Scientist: The target is a bacterial YCII-related domain-containing protein: MPAESDQRQPPTFSGQTMRKYAFIYFLGEDIDTIRNSLGQHVRYWKGLGLDYYVNGPFADRSGGLIVFSSDSPEKAGKIIAQDPLVKAGAVGQYWLKEWVA

The starting design is a 79-residue minibinder: SLFFTGMTSEELTKFFSQFSPEELRKQITSLKPQIAGILPHLKEEDLEKMTKEELVNLLRYMVEILTIWENGASDDDDQ

The predicted pose of the binder on its target:
């Protein structure tokens, strides 16, 4: 039985046990910075041990998509802020959206 | 690409230095569609003006990015 303390809370949606976020990002044009940070970026995401993690670059390598598990948009934003590509200033623009699928 | 997986920057430089500038330009042109998003201003006339050392360095960077950043990277294993 869930440990809910308030009987007036709406029912928990049992099919939605994991929240997912889409991180869509586009890189700048500084190829040296991208090359120097890209390996760290890959290791960072793999090292997080996330329950859900799928990623890939766009076909022209203009950027990529990472879909990953997180408990809240605030926590998801903190994960992204620590991405080595973001920290190096290699990301020109990005979006973060909760993905229901 | 899988052919270059695991090669260091020094190994790639040595490997690409074996080719002529013409061969290097052909390889860069062949790879450009896969990386055009971060090289939108690179034109064929720019390749003609580059020294061999510059062509080797550009091709090495392109290969390194493509190798690190593989299509459809796996969820579980990086090796």
């Amino acid at each position: 039985m869930p440990a809910e303390s308030d009987q007036r809370q709406p029912p928990t949606f049992s099919g939605q046990t994991m929240r997912k976020y889409a991180f869509i990002y586009f890189l700048g044009e500084d190829i040296d910075t991208i090359r120097n940070s890209l390996g760290q970026h890959v290791r960072y995401w793999k090292g997080l041990g996330l329950d859900y993690y799928v990623n890939g670059p766009f076909a022209d390598r203009s950027g990529g998509l990472i879909v990953f598990s997180s408990d809240s948009p605030e926590k998801a934003g903190k994960i992204i802020a620590q991405d080595p590509l973001v920290k190096a200033g290699a990301v020109g623009q990005y979006w973060l959206k909760e993905w229901v699928a | 690409s899988l052919f270059f997986t695991g090669m260091t920057s020094e190994e790639l430089t040595k490997f690409f230095s074996q080719f002529s500038p013409e061969e290097l330009r052909k390889q860069i042109t062949s790879l450009k569609p896969q990386i055009a998003g971060i090289l939108p201003h690179l034109k064929e006339e720019d390749l003609e003006k580059m020294t061999k050392e510059e062509l080797v360095n550009l091709l090495r960077y392109m290969v390194e990015i493509l190798t690190i950043w593989e299509n459809g990277a796996s969820d579980d294993d990086d090796q």

Where do they meet?

Colleague: All the structures and effects on binding here come from computation, not experiment. The binder's fourth helix lays I65, I68 and W69 on a hydrophobic patch that includes target L27, I31, L38 and P57. Beside it, binder Y61 hydrogen-bonds to target D32, and binder E64 forms a salt bridge with target R35. In the binder's second helix, A36 and G37 make backbone hydrogen bonds with target D60.

Scientist: What does G37H do?

Colleague: It gives a poorer predicted binder. Glycine's backbone bonds to that of target D60, whereas the histidine variant cannot be placed reliably. Such a close approach may leave little room for a side chain.

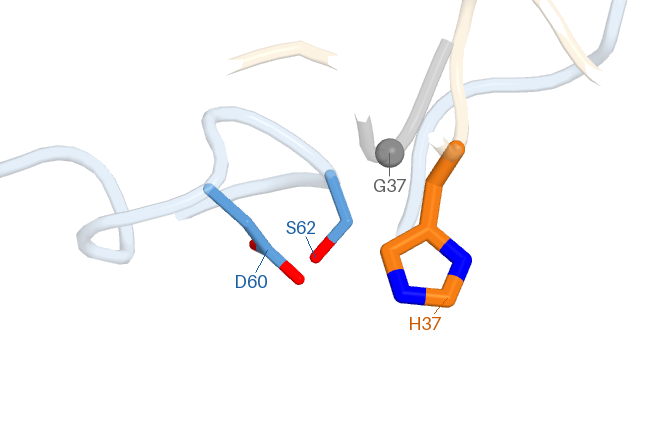
G37H beside target D60 and S62, with the old side chain gray, the new one orange and target residues blue. Each close-up shows one of several predicted models, with close polar atoms joined by dashes; the text follows the consensus of the predictions, so the two can differ.

Scientist: And H41R, in the following loop?

Colleague: Predicted binding is about the same. Histidine's hydrogen bond to target E29 gives way to a glancing contact, and some packing on target D32, I34 and R35 disappears. That bond seems dispensable.

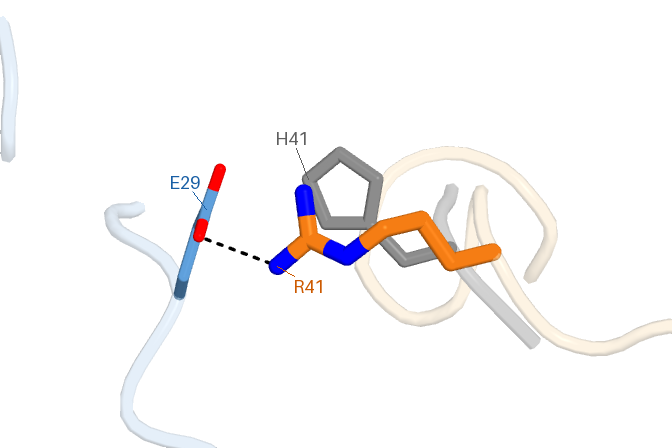
H41R near target E29.

Scientist: How about Q34R/W69D?

Colleague: The pair makes a poorer predicted binder. Binder Q34, in the second helix, only grazes target A59, D60 and R61, but W69 rests against target L27, L38, P57, R61 and G63. The variant has no dependable docking. A charge on that hydrophobic patch is a plausible cause, though this step doesn't separate the mutations.

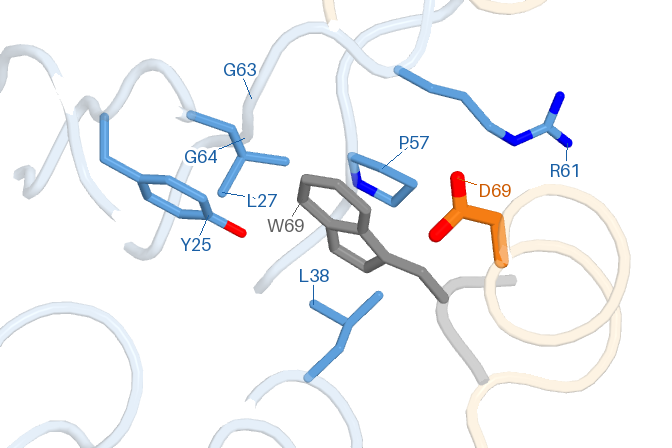
W69D with target Y25, L27, L38, P57 and R61.

Scientist: What happens with L39I?

Colleague: It leaves predicted binding essentially level. This loop leucine lies against target I31, which isoleucine only brushes, so the contact probably contributes little. The starting design remains the reference for comparison.

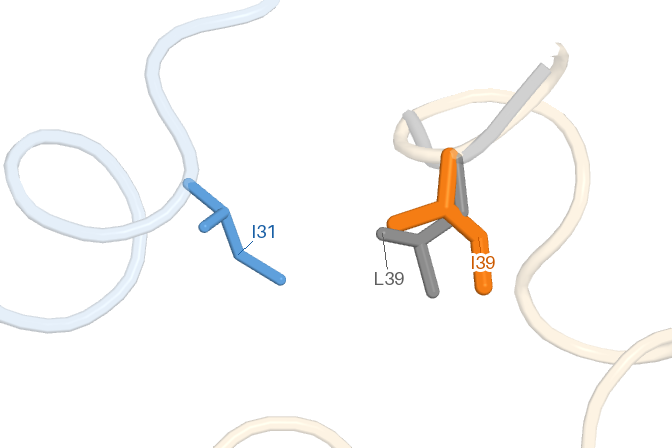
L39I next to target I31.

Scientist: And A73V, in the loop after the fourth helix?

Colleague: That is a better predicted binder, and it becomes the reference. Alanine scarcely reaches target N55, while valine settles against target G39, and binder I68 gains contact with target R35. A helical glycine leaves an open surface, which the larger valine may cover well.

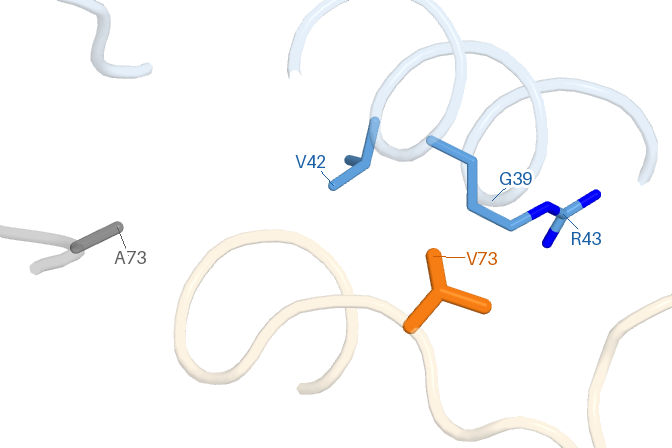
A73V near target G39, V42 and R43, with the old binder laid onto the new pose.

Scientist: What comes of adding H41F/Y61F?

Colleague: There is no real change in predicted binding, so neither is kept. The phenylalanines cannot make the hydrogen bonds to target E29 and D32; both lean on target I31, and F61 retains target R35. The binder shifts, its W69 gaining contacts while its I38, L39 and P40 lose some. Gains and losses may cancel.

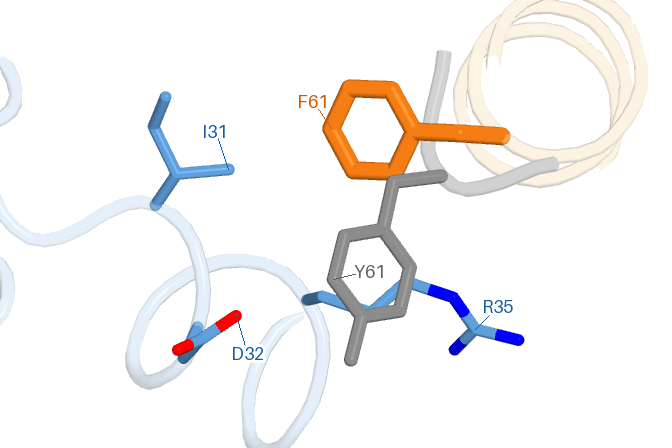
Y61F with target I31, D32 and R35.

Scientist: How does G37A/E64N fare?

Colleague: It is a far poorer predicted binder. The reference has the backbone bond to target D60 and the salt bridge to target R35; the variant's placement is uncertain. Crowding at binder position 37 would fit G37H too, but the lost negative charge may also matter.

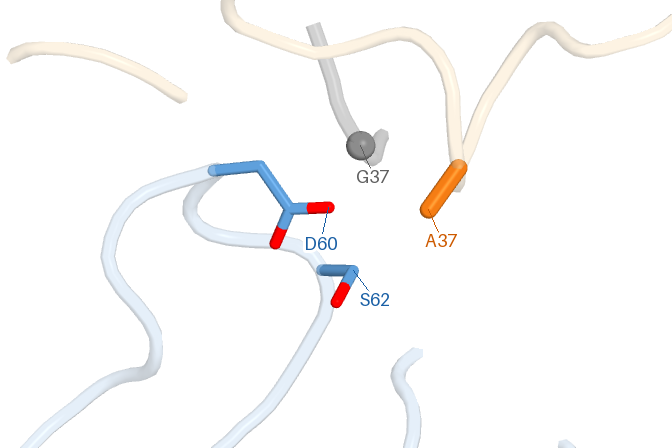
G37A beside target D60 and S62.

Scientist: And L66W, in the fourth helix?

Colleague: This mutation alone yields a much poorer predicted binder. Leucine sits against target R61, and with tryptophan no convincing complex emerges. The double ring is perhaps too bulky there.

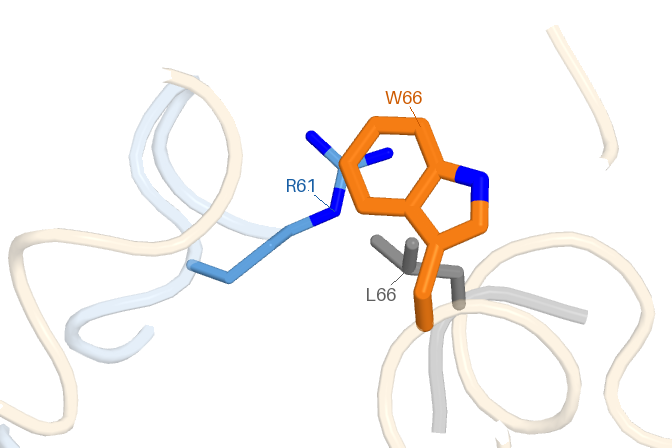
L66W next to target R61.

Scientist: What about L58A/D78T?

Colleague: The result is a poorer predicted binder. Binder L58, in the fourth helix, skims target I31, and D78 in the tail forms a salt bridge with target R43. Neither replacement holds a lasting contact, and packing on target E29, D32 and I34 thins, though binder W69 gains target G63. Either mutation could be responsible.

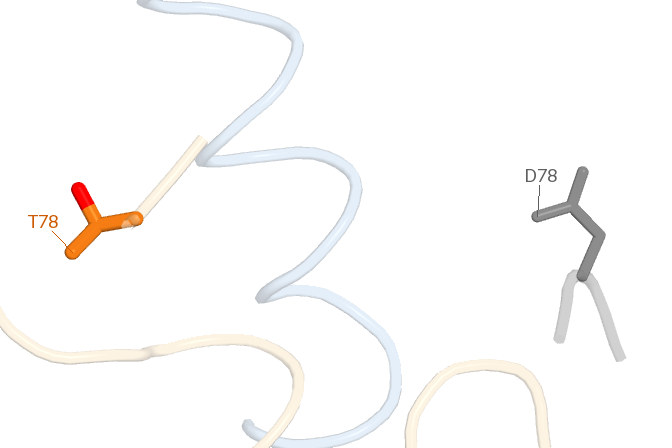
D78T, with the old binder laid onto the new pose and no target residue close enough to draw.

Scientist: What does I68V do?

Colleague: It makes the design a poorer predicted binder. Isoleucine reaches from the fourth helix to target R35 and L38, while the valine variant has no trustworthy placement. One carbon shorter, valine may underfill that space.

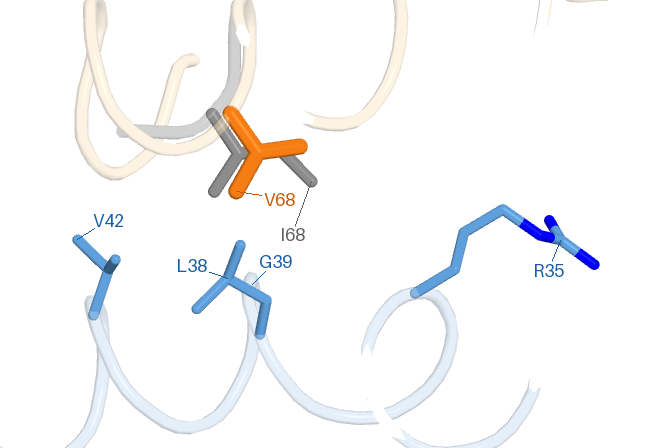
I68V with target R35, L38, G39 and V42.

Scientist: And I68L/G72Y?

Colleague: Also a poorer predicted binder. In the reference, binder I68 meets target R35 and L38, and loop residue G72 lightly touches target V42 and K46. How the variant sits is unclear. Leucine's different branching or tyrosine's bulk could spoil the fit.

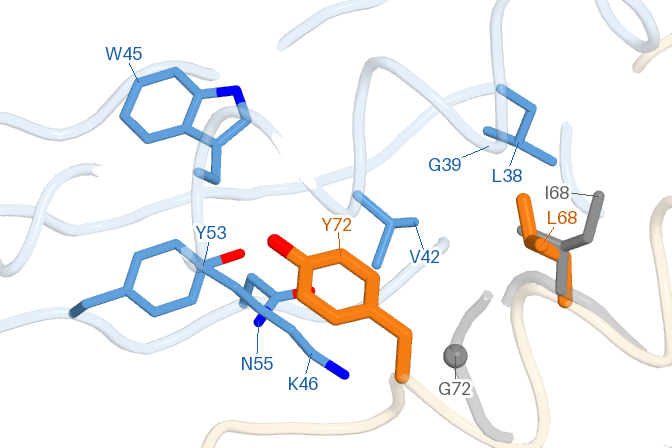
I68L/G72Y near target L38, G39, V42 and K46, with the variant laid onto the earlier design's pose.

Scientist: How does Y61N turn out?

Colleague: It gives a better predicted binder and joins A73V in the reference. Asparagine keeps tyrosine's contacts with target I31 and R35 and its hydrogen bond to target D32, while binder I65 now reaches target I34. A smaller residue that preserves the bond, as phenylalanine cannot, may let the helix seat more snugly.

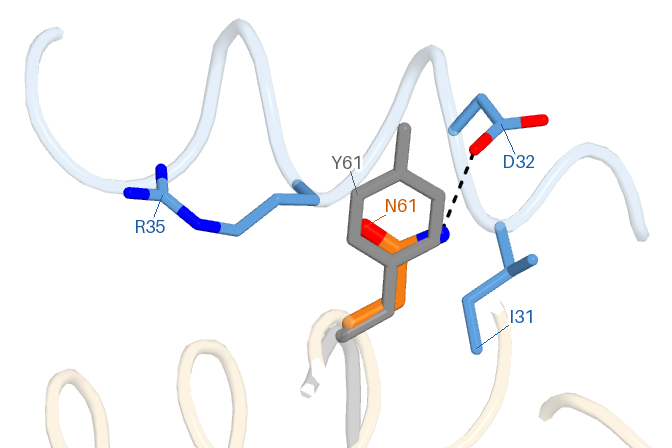
Y61N with target I31, D32 and R35.

Scientist: What about E64K?

Colleague: With lysine, the design is a poorer predicted binder. It still lies along target R35, but the salt bridge is gone and like charges now meet. That apparently outweighs new contacts from binder S9, L58 and G72.

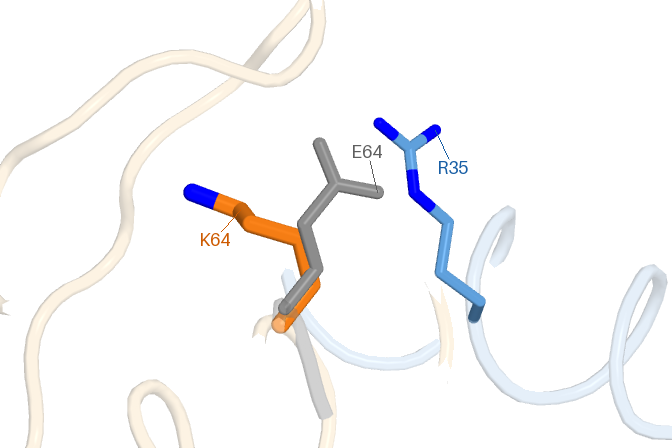
E64K beside target R35.

Scientist: And E64D/W69F?

Colleague: Together they make a better predicted binder, and both carry forward. Aspartate keeps the salt bridge to target R35, and phenylalanine keeps tryptophan's contacts with target L27, L38, P57 and R61. Binder V73 picks up packing on target G39 and R43. Smaller side chains of similar chemistry may fit more closely, but neither can be credited alone.

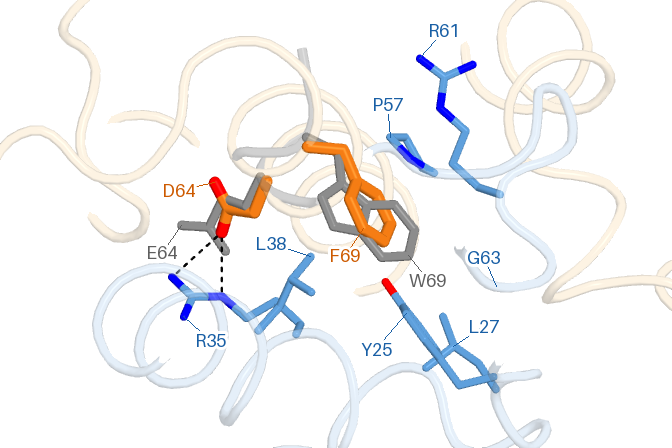
E64D/W69F with target L27, R35, L38, P57 and R61.

Scientist: What follows from F69M/D75P?

Colleague: A better predicted binder, which becomes the reference. Methionine retains target L38, P57 and R61 but loses L27. In the tail, proline just brushes target R35, where aspartate has no stable partner. Binder G72 gains a backbone hydrogen bond to target K46, binder D76 a salt bridge to target R35, and binder D77 contact with target R43, while binder I68 and V73 lose some packing. Proline might orient the acidic tail, though this step doesn't isolate it.

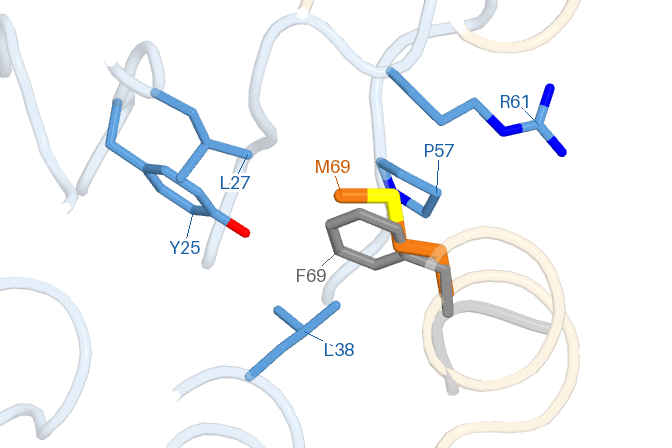
F69M with target Y25, L27, L38, P57 and R61.

Scientist: And Q34G/I65A?

Colleague: That is a far poorer predicted binder. Binder Q34 only grazes the target loop around D60, whereas I65 nestles among target I31, I34, R35 and L38. The variant finds no reliable arrangement. Lost hydrophobic packing is a likely reason, although glycine could also loosen the second helix.

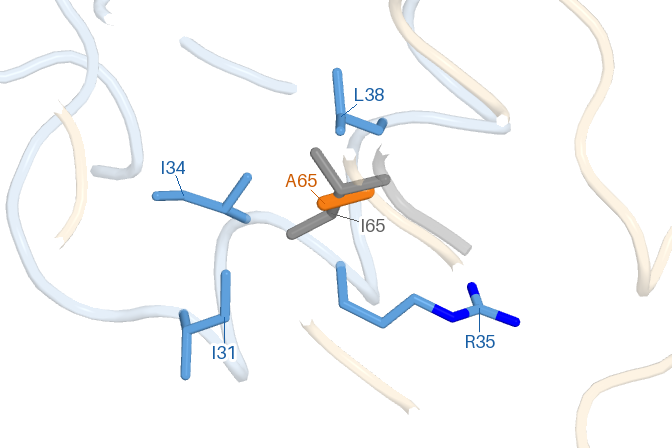
I65A with target I31, I34, R35 and L38.

Scientist: Which design is best overall?

Colleague: The one carrying Y61N/E64D/W69M/A73V/D75P, a far better predicted binder than the start, with a confidently modelled interface: SLFFTGMTSEELTKFFSQFSPEELRKQITSLKPQIAGILPHLKEEDLEKMTKEELVNLLRNMVDILTIMENGVSPDDDQ

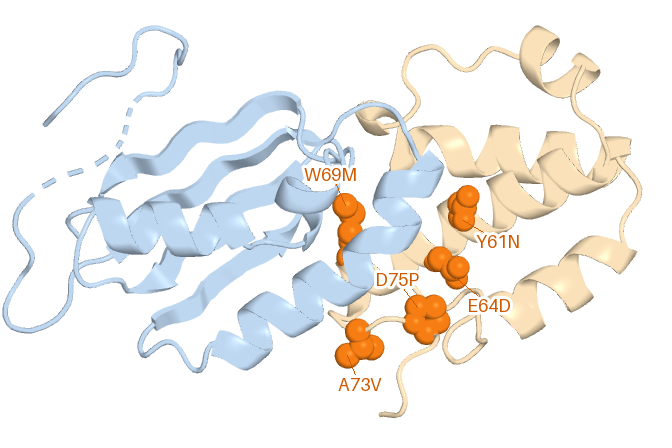
The final complex, with the target pale blue, the binder pale orange and side chains that differ from the start as orange spheres.

Scientist: So what does this target want from a binder?

Colleague: The predictions favor a hydrophobic center, with binder I38, I65, L66, I68 and a nonpolar residue such as methionine at 69 covering the surface around target I31, L38 and P57. Around it, they favor a small hydrogen-bonding residue at binder position 61 for target D32, an acid at 64 for target R35, valine at 73, and an acidic tail, with proline at 75, reaching target R35 and R43. Glycine suits binder position 37, against the backbone of target D60, while positions 39 and 41 look more tolerant.

They argue against histidine at 37, a positive charge at 64, tryptophan at 66 and a shorter side chain at 68. Trimming I65, putting a charge at 69, adding bulk at 72 and removing the acid at 78 also look unfavorable, though that evidence comes only from paired mutations.